# Fitting a nanobody to a loop-rich site on glutaredoxin

This site on glutaredoxin posed a mixed chemical problem. Aromatic and aliphatic side chains lay among polar loops, charged groups and exposed backbone, so a binder had to cover greasy surface without leaving hydrogen-bonding groups buried and unpaired.

Target sequence: MKVEIYGIPENVHKCYGCIEAQKLLKEKGIEYVFYPVLKEAKNDLGFEYDRPRIQELAKRARQRSLAFQYPRIFVDEKLIGGYLQLKQLIGD

Starting nanobody (VHH): QVQLQESGGGLVQPGGSLRLSCAASGTLSDINAVGWYRQAPGKERELVASILGEPNLRYAESVEGRFTISRDNVKNTLYLQMNSLKPEDTAMYYCRDYLYDSWGQGTQVTVSS

Co-folded model of the target and the binder:
């Protein structure tokens, strides 16, 4: 199975679903790719958006707006949702 | 794209309170970082307060304890509650959405001397 996570890196902002999804996949021995949608930046906010990556996500999710809840998880190229959906798919 | 519209500015006495509102035309998500900036005549625009989520609240030192930023994602509205206002708070106040890199047109706050 091929797993891809669009998410928020821990060094920018704590995203419970992003952390728990990665933890679950590691516990199950499932390889995944993590695509950060934010990065640290030297500005008032302390971060900036990876807009090309968010636009890519919007195309893959067939969503016109760029406003997502995170994580967004793809399994075998299909959007399954977030952490709860991953847990339903591969959890005990 | 999101369009932002500020309201709630006006003339107030020192020690008074105002609540600024910023209405967004689009849906805001949990990762939409939003904030309030202000610009006094002859000064650079400065960050007053920003919010991404509960742990990512930021305030300028000059307003901490007096101003409160909040948001209502159902109404797509950002708020700035301003208490204990001082003449130094006189400025044009702008809201900003960082995801779409959008600014409002501003609302004037004047604290009378």
């Amino acid at each position: 199975m091929k797993v891809e996570i669009y998410g928020i890196p821990e060094n920018v902002h704590k995203c419970y679903g992003c952390i728990e999804a990665q933890k679950l996949l590691k516990e199950k021995g499932i390889e995944y790719v993590f695509y950060p949608v934010l990065k640290e930046a030297k500005n008032d906010l302390g971060f900036e958006y990876d807009r090309p990556r968010i636009q890519e996500l919007a195309k893959r999710a067939r969503q016109r707006s760029l406003a997502f809840q995170y994580p967004r998880i793809f399994v075998d190229e299909k959007l399954i949702g977030g952490y709860l959906q991953l847990k339903q798919l591969i959890g005990d | 794209q999101v369009q932002l519209q500020e309201s709630g500015g006006g003339l107030v006495q020192p020690g008074g309170s105002l609540r600024l509102s910023c209405a967004a035309s689009g849906t805001l998500s949990d990762i939409n970082a939003v904030g309030w900036y202000r610009q006094a005549p002859g000064k650079e625009r400065e960050l007053v307060a920003s919010i991404l989520g509960e742990p990512n609240l930021r305030y300028a030192e000059s307003v901490e304890g007096r101003f409160t930023i909040s948001r209502d994602n159902v109404k797509n509205t950002l708020y700035l509650q301003m208490n204990s206002l001082k003449p130094e708070d006189t400025a044009m106040y702008y809201c900003r959405d960082y995801l779409y890199d959008s600014w409002g047109q501003g609302t004037q706050v004047t604290v009378s001397s």

All structures and outcomes here were computed, and no affinity was measured. Residues are numbered sequentially along each chain rather than by an antibody scheme. Each design made one change to the working design, the best so far, and was compared with it.

## Y98W

Y98W, in CDR3, was predicted to strengthen binding and was carried forward. Like the tyrosine, the tryptophan packed against the target's Leu45 and made a backbone hydrogen bond to Arg51. The partners were unchanged and so did not explain the gain, though the broader indole may have covered the same surface better.

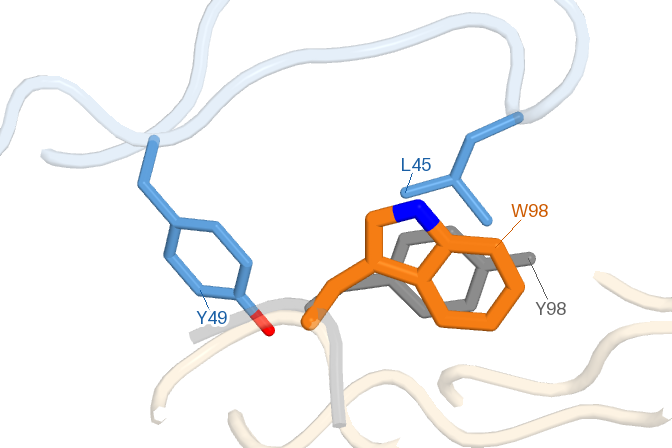
Y98W beside target Leu45 and Tyr49, with the old side chain gray, the new one orange and target residues blue. Dashes in these pictures mark polar contacts in a single prediction; the text goes by what most predictions agree on, which may be fewer bonds.

## L99I

The neighboring CDR3 change L99I ranked worse, and leucine stayed. Leu99 had rested against the target's Tyr49, Leu66 and Ala67. Isoleucine kept Tyr49 and the backbone hydrogen bond to Arg51 but lost the rest. Branching closer to the backbone probably shortened its reach toward that target loop.

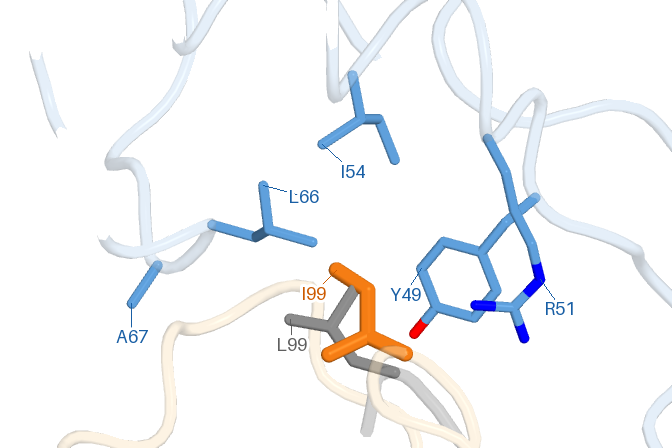
L99I with target Tyr49, Arg51, Ile54, Leu66 and Ala67.

## L99F

L99F was predicted to be neutral and was not adopted. Phenylalanine preserved the contacts with target Tyr49, Leu66 and Arg51, while exchanging Ala67 for Ile54. One small hydrophobic contact may simply have paid for another.

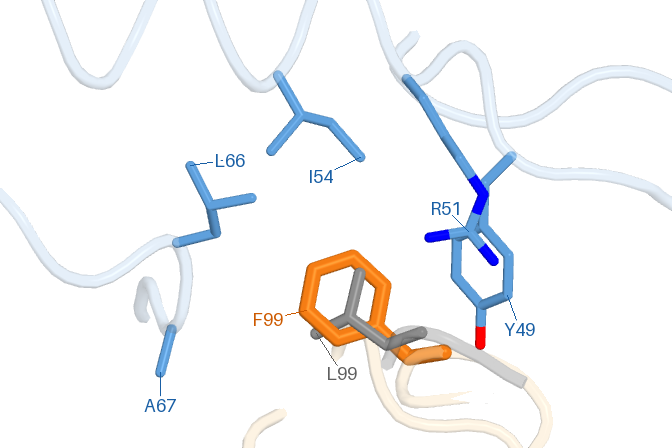
L99F among target Tyr49, Arg51, Ile54, Leu66 and Ala67.

## G53T

With G53T, in CDR2, predicted affinity hardly moved, so glycine remained. Gly53 had only grazed the target's His13, whereas threonine packed against it and formed a hydrogen bond. That bond may have been worth little more than the bonds to water it replaced.

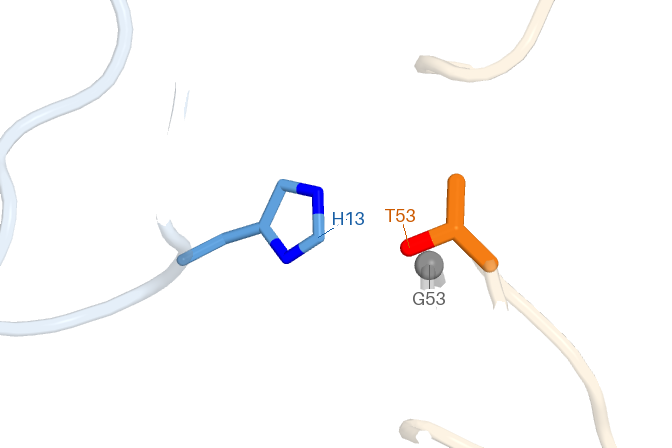
G53T next to target His13.

## G53I

G53I also ranked level with the working design and was set aside. Isoleucine leaned on the target's His13, but the binder's Leu52 lost its own contact there. Neither a polar nor a nonpolar side chain at position 53 had offered a net gain.

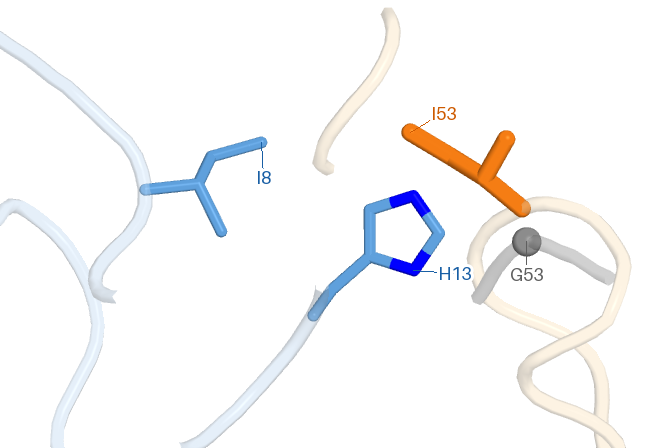
G53I with target Ile8 and His13.

## Y100F

Y100F, in CDR3, made no appreciable difference in silico, and tyrosine was retained. Removing the hydroxyl ended a hydrogen bond to the target's Ser65, and the ring found no lasting partner. The binder's Leu99 also slipped off target Leu66. The bond to Ser65 appeared dispensable.

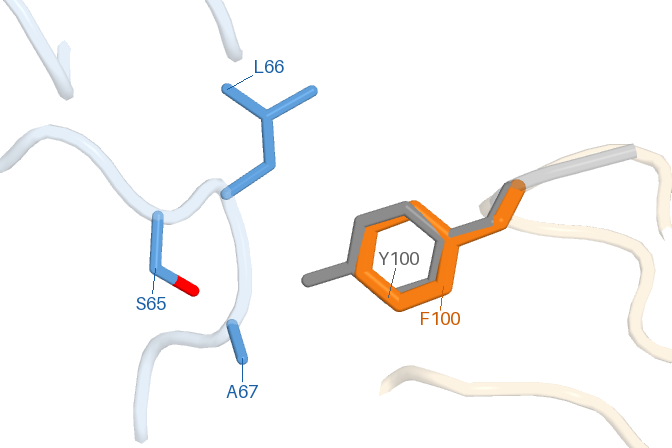
Y100F near target Ser65, Leu66 and Ala67.

## A33R

The CDR1 change A33R was predicted to be strongly deleterious and was discarded. Ala33 had nestled against the target's Leu45 and Phe47, with its backbone hydrogen-bonded to Tyr49. With arginine, the complex could not be modelled reliably, so no new contacts could be read. A long, charged side chain probably had no room in this close, nonpolar spot.

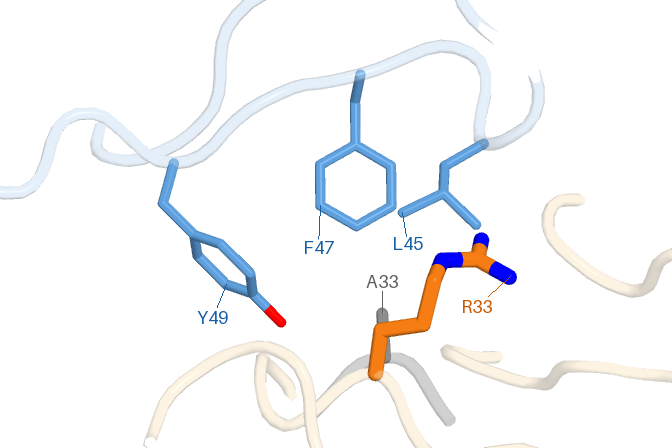
A33R with target Leu45, Phe47 and Tyr49.

## S50Y

S50Y, in CDR2, left predicted binding about the same and was not kept. Serine had scarcely reached the target's Leu45. Tyrosine packed against Leu45 and Phe47 and hydrogen-bonded to the Leu45 backbone. Why these additions brought no benefit was unclear from the contacts.

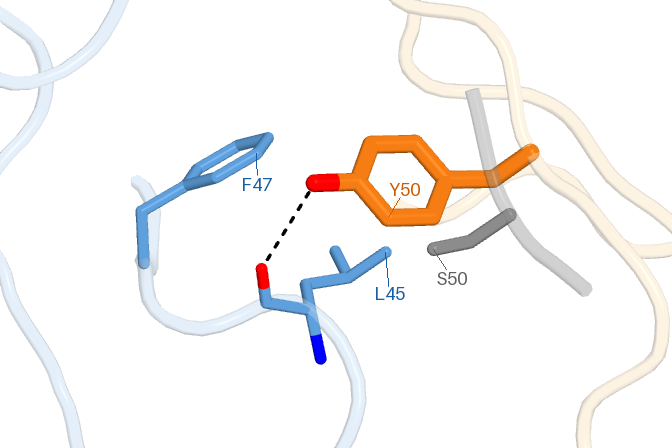
S50Y beside target Leu45 and Phe47.

## I31F

Predicted affinity increased greatly with I31F, in CDR1, which joined Trp98 in the working design. Isoleucine had touched the target's Leu38, Tyr49 and Tyr70. Phenylalanine kept Tyr70 and the backbone hydrogen bond to Tyr49, but its other packing shifted to Ile8, His13, Cys15 and Gln69. The binder's Ala33 now packed against target Tyr49 as well. The flat ring seemed to fill a recess between target loops that isoleucine could not span.

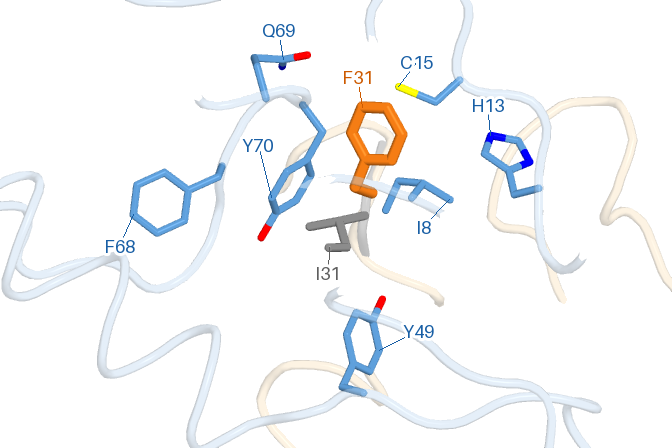
I31F among target Ile8, His13, Cys15, Tyr49, Phe68, Gln69 and Tyr70.

## F31M

F31M underperformed in silico, so Phe31 stayed. Methionine made no consistent target contact, losing both the ring's packing and the backbone bond to Tyr49. The binder's Thr27, Ser29 and Tyr100 also let go of target Ala67, Phe68 and Ser65, respectively, although its Tyr37 gained packing against Asp44. With isoleucine and methionine both inferior, the recess apparently called for a rigid ring as well as hydrophobicity.

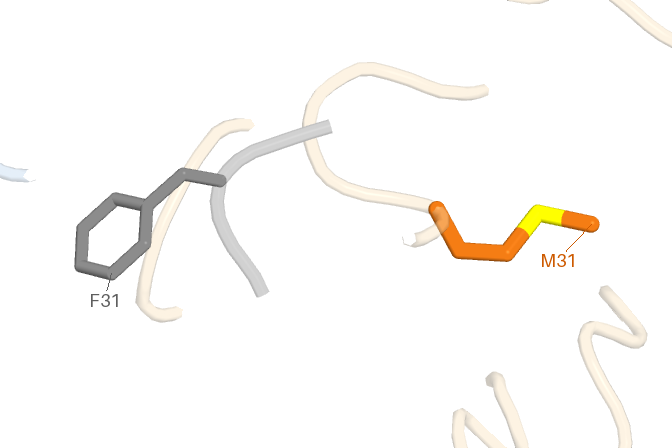
F31M, with the old binder laid onto the new pose and no target residue close enough to be drawn.

## Y100F, revisited

Applied to the current working design, Y100F was again predicted to be neutral and was left out. The hydrogen bond to target Ser65 disappeared, and the phenyl ring settled against Ala67, which the binder's Thr27 no longer touched. The hydroxyl had now appeared optional in two backgrounds.

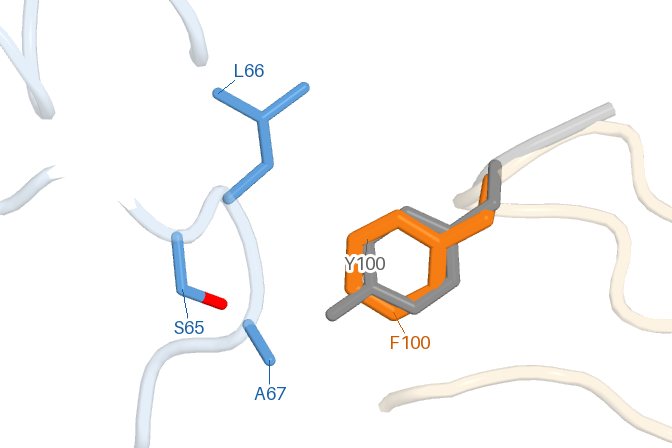
Y100F with target Ser65, Leu66 and Ala67.

## L99F, revisited

This time L99F was predicted to weaken binding, and leucine was kept. Leu99 now reached the target's Ile54 as well as Tyr49, Leu66 and Ala67. Phenylalanine held the backbone bond to Arg51 but lost Ile54 and Ala67, so the earlier even trade was gone.

CDR1 shifted too. The binder's Phe31 left target Cys15 and picked up Val37, Leu38 and Tyr49, while Thr27 and Ser29 lost their hold on target Ala67 and Phe68. A change tolerated earlier had become costly, perhaps because the two binder loops could not seat both phenyl rings well.

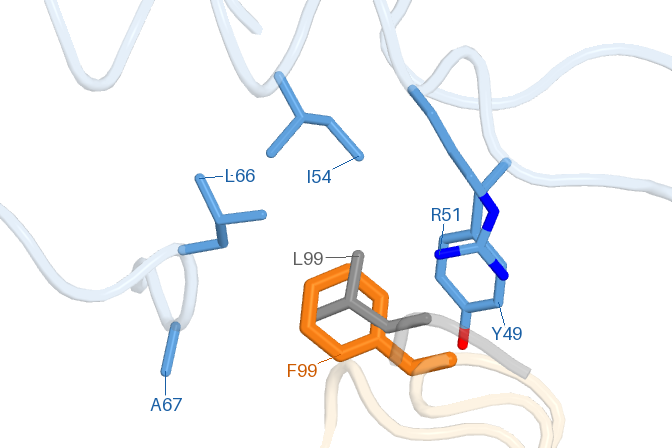
L99F with target Tyr49, Arg51, Ile54, Leu66 and Ala67.

## L52M

L52M, in CDR2, ranked about the same and was not carried forward. Leucine had packed against the target's His13 and Phe47, and methionine extended this to Leu38. The cost of ordering a flexible chain may have cancelled the extra reach.

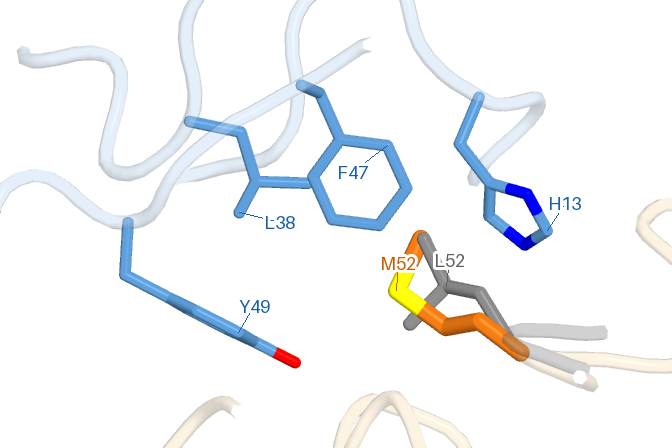
L52M among target His13, Leu38, Phe47 and Tyr49.

## Y100I

Predicted affinity decreased with Y100I, leaving tyrosine in place. Isoleucine lost the hydrogen bond to target Ser65 and only brushed Arg51, while the binder's Thr27 and Leu99 both came away from target Ala67. Since phenylalanine had lost the same bond without penalty, the missing ring was the likelier cause, possibly through its support of the CDR3 loop.

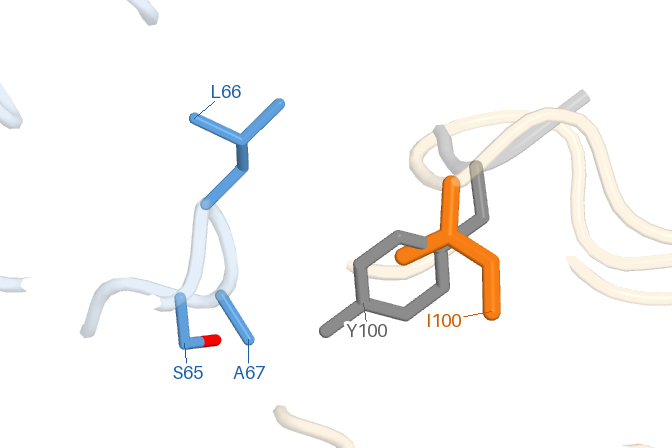
Y100I near target Ser65, Leu66 and Ala67.

## W98Y

The reversion W98Y ranked far worse, and tryptophan remained. Both residues packed against target Leu45 and Tyr49 and made the backbone bond to Arg51. Elsewhere, the binder's Thr27 lost target Ala67, while its Tyr100 gained packing and a hydrogen bond at target Leu66. These shifts did not account for so large a drop, but the exchange had now favored the larger ring in both directions.

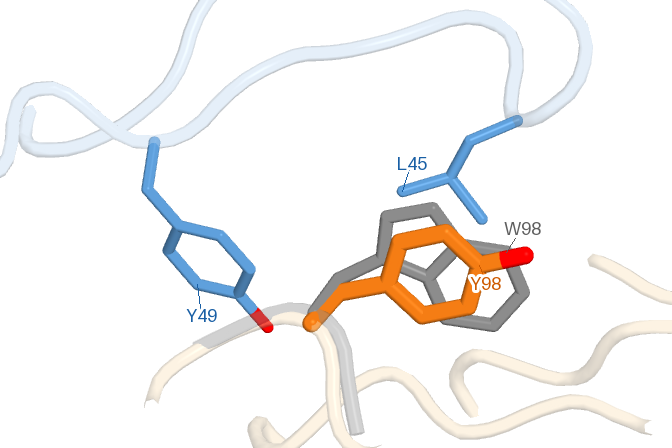
W98Y beside target Leu45 and Tyr49.

## L52F

L52F outperformed the working design in silico and was adopted. Phenylalanine kept leucine's contacts with target His13 and Phe47 and added Leu38. The binder's Ser29 and Tyr37 gained packing against target Ala67 and Asp44, respectively, while its Phe31 lost Cys15. Methionine had reached the same partners from position 52 without benefit, suggesting that the advantage came from a rigid ring between aromatic neighbors.

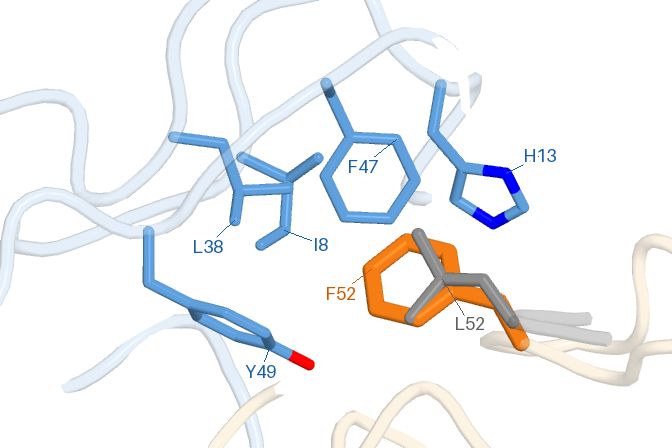
L52F among target Ile8, His13, Leu38, Phe47 and Tyr49.

## The resulting design

The best design combined Y98W, I31F and L52F. It ranked far better than the starting nanobody, and its interface was predicted with confidence.

Final sequence: QVQLQESGGGLVQPGGSLRLSCAASGTLSDFNAVGWYRQAPGKERELVASIFGEPNLRYAESVEGRFTISRDNVKNTLYLQMNSLKPEDTAMYYCRDWLYDSWGQGTQVTVSS

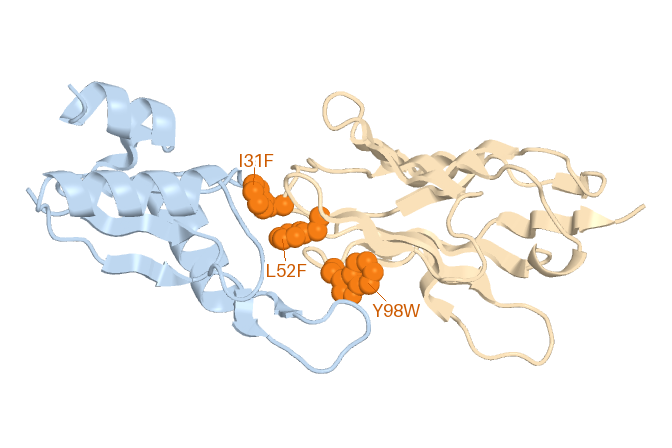
The whole final complex, with the target pale blue, the binder pale orange and side chains that differ from the start as orange spheres.

## What this target wants from a binder

The predictions favored large aromatic side chains at three binder positions. Phe31 sat against the target's Ile8, Gln69 and Tyr70, Phe52 against His13, Leu38 and Phe47, and Trp98 against Leu45 and Tyr49. Other positions called for a particular fit: a small Ala33 against target Leu45, Phe47 and Tyr49, and Leu99 reaching across Tyr49, Leu66 and Ala67. Position 100 favored an aromatic ring, with or without a hydroxyl.

Hydrogen bonds ran from the backbone of binder positions 31 and 33 to target Tyr49, and from that of 98 and 99 to Arg51. The binder's Ser29, Tyr37, Glu54 and Arg58 added bonds to target Phe68, Asp44, Tyr16 and Leu45, respectively, though their importance was not tested.

The predictions argued against a long, charged residue at binder position 33, aliphatic chains at 31, a smaller ring at 98, isoleucine at 99 or 100, and phenylalanine at 99 alongside Phe31. Extra contacts from positions 50 and 53 earned nothing. Overall, they favored well-fitted rings on the target's hydrophobic patches, with the backbone hydrogen bonds left intact.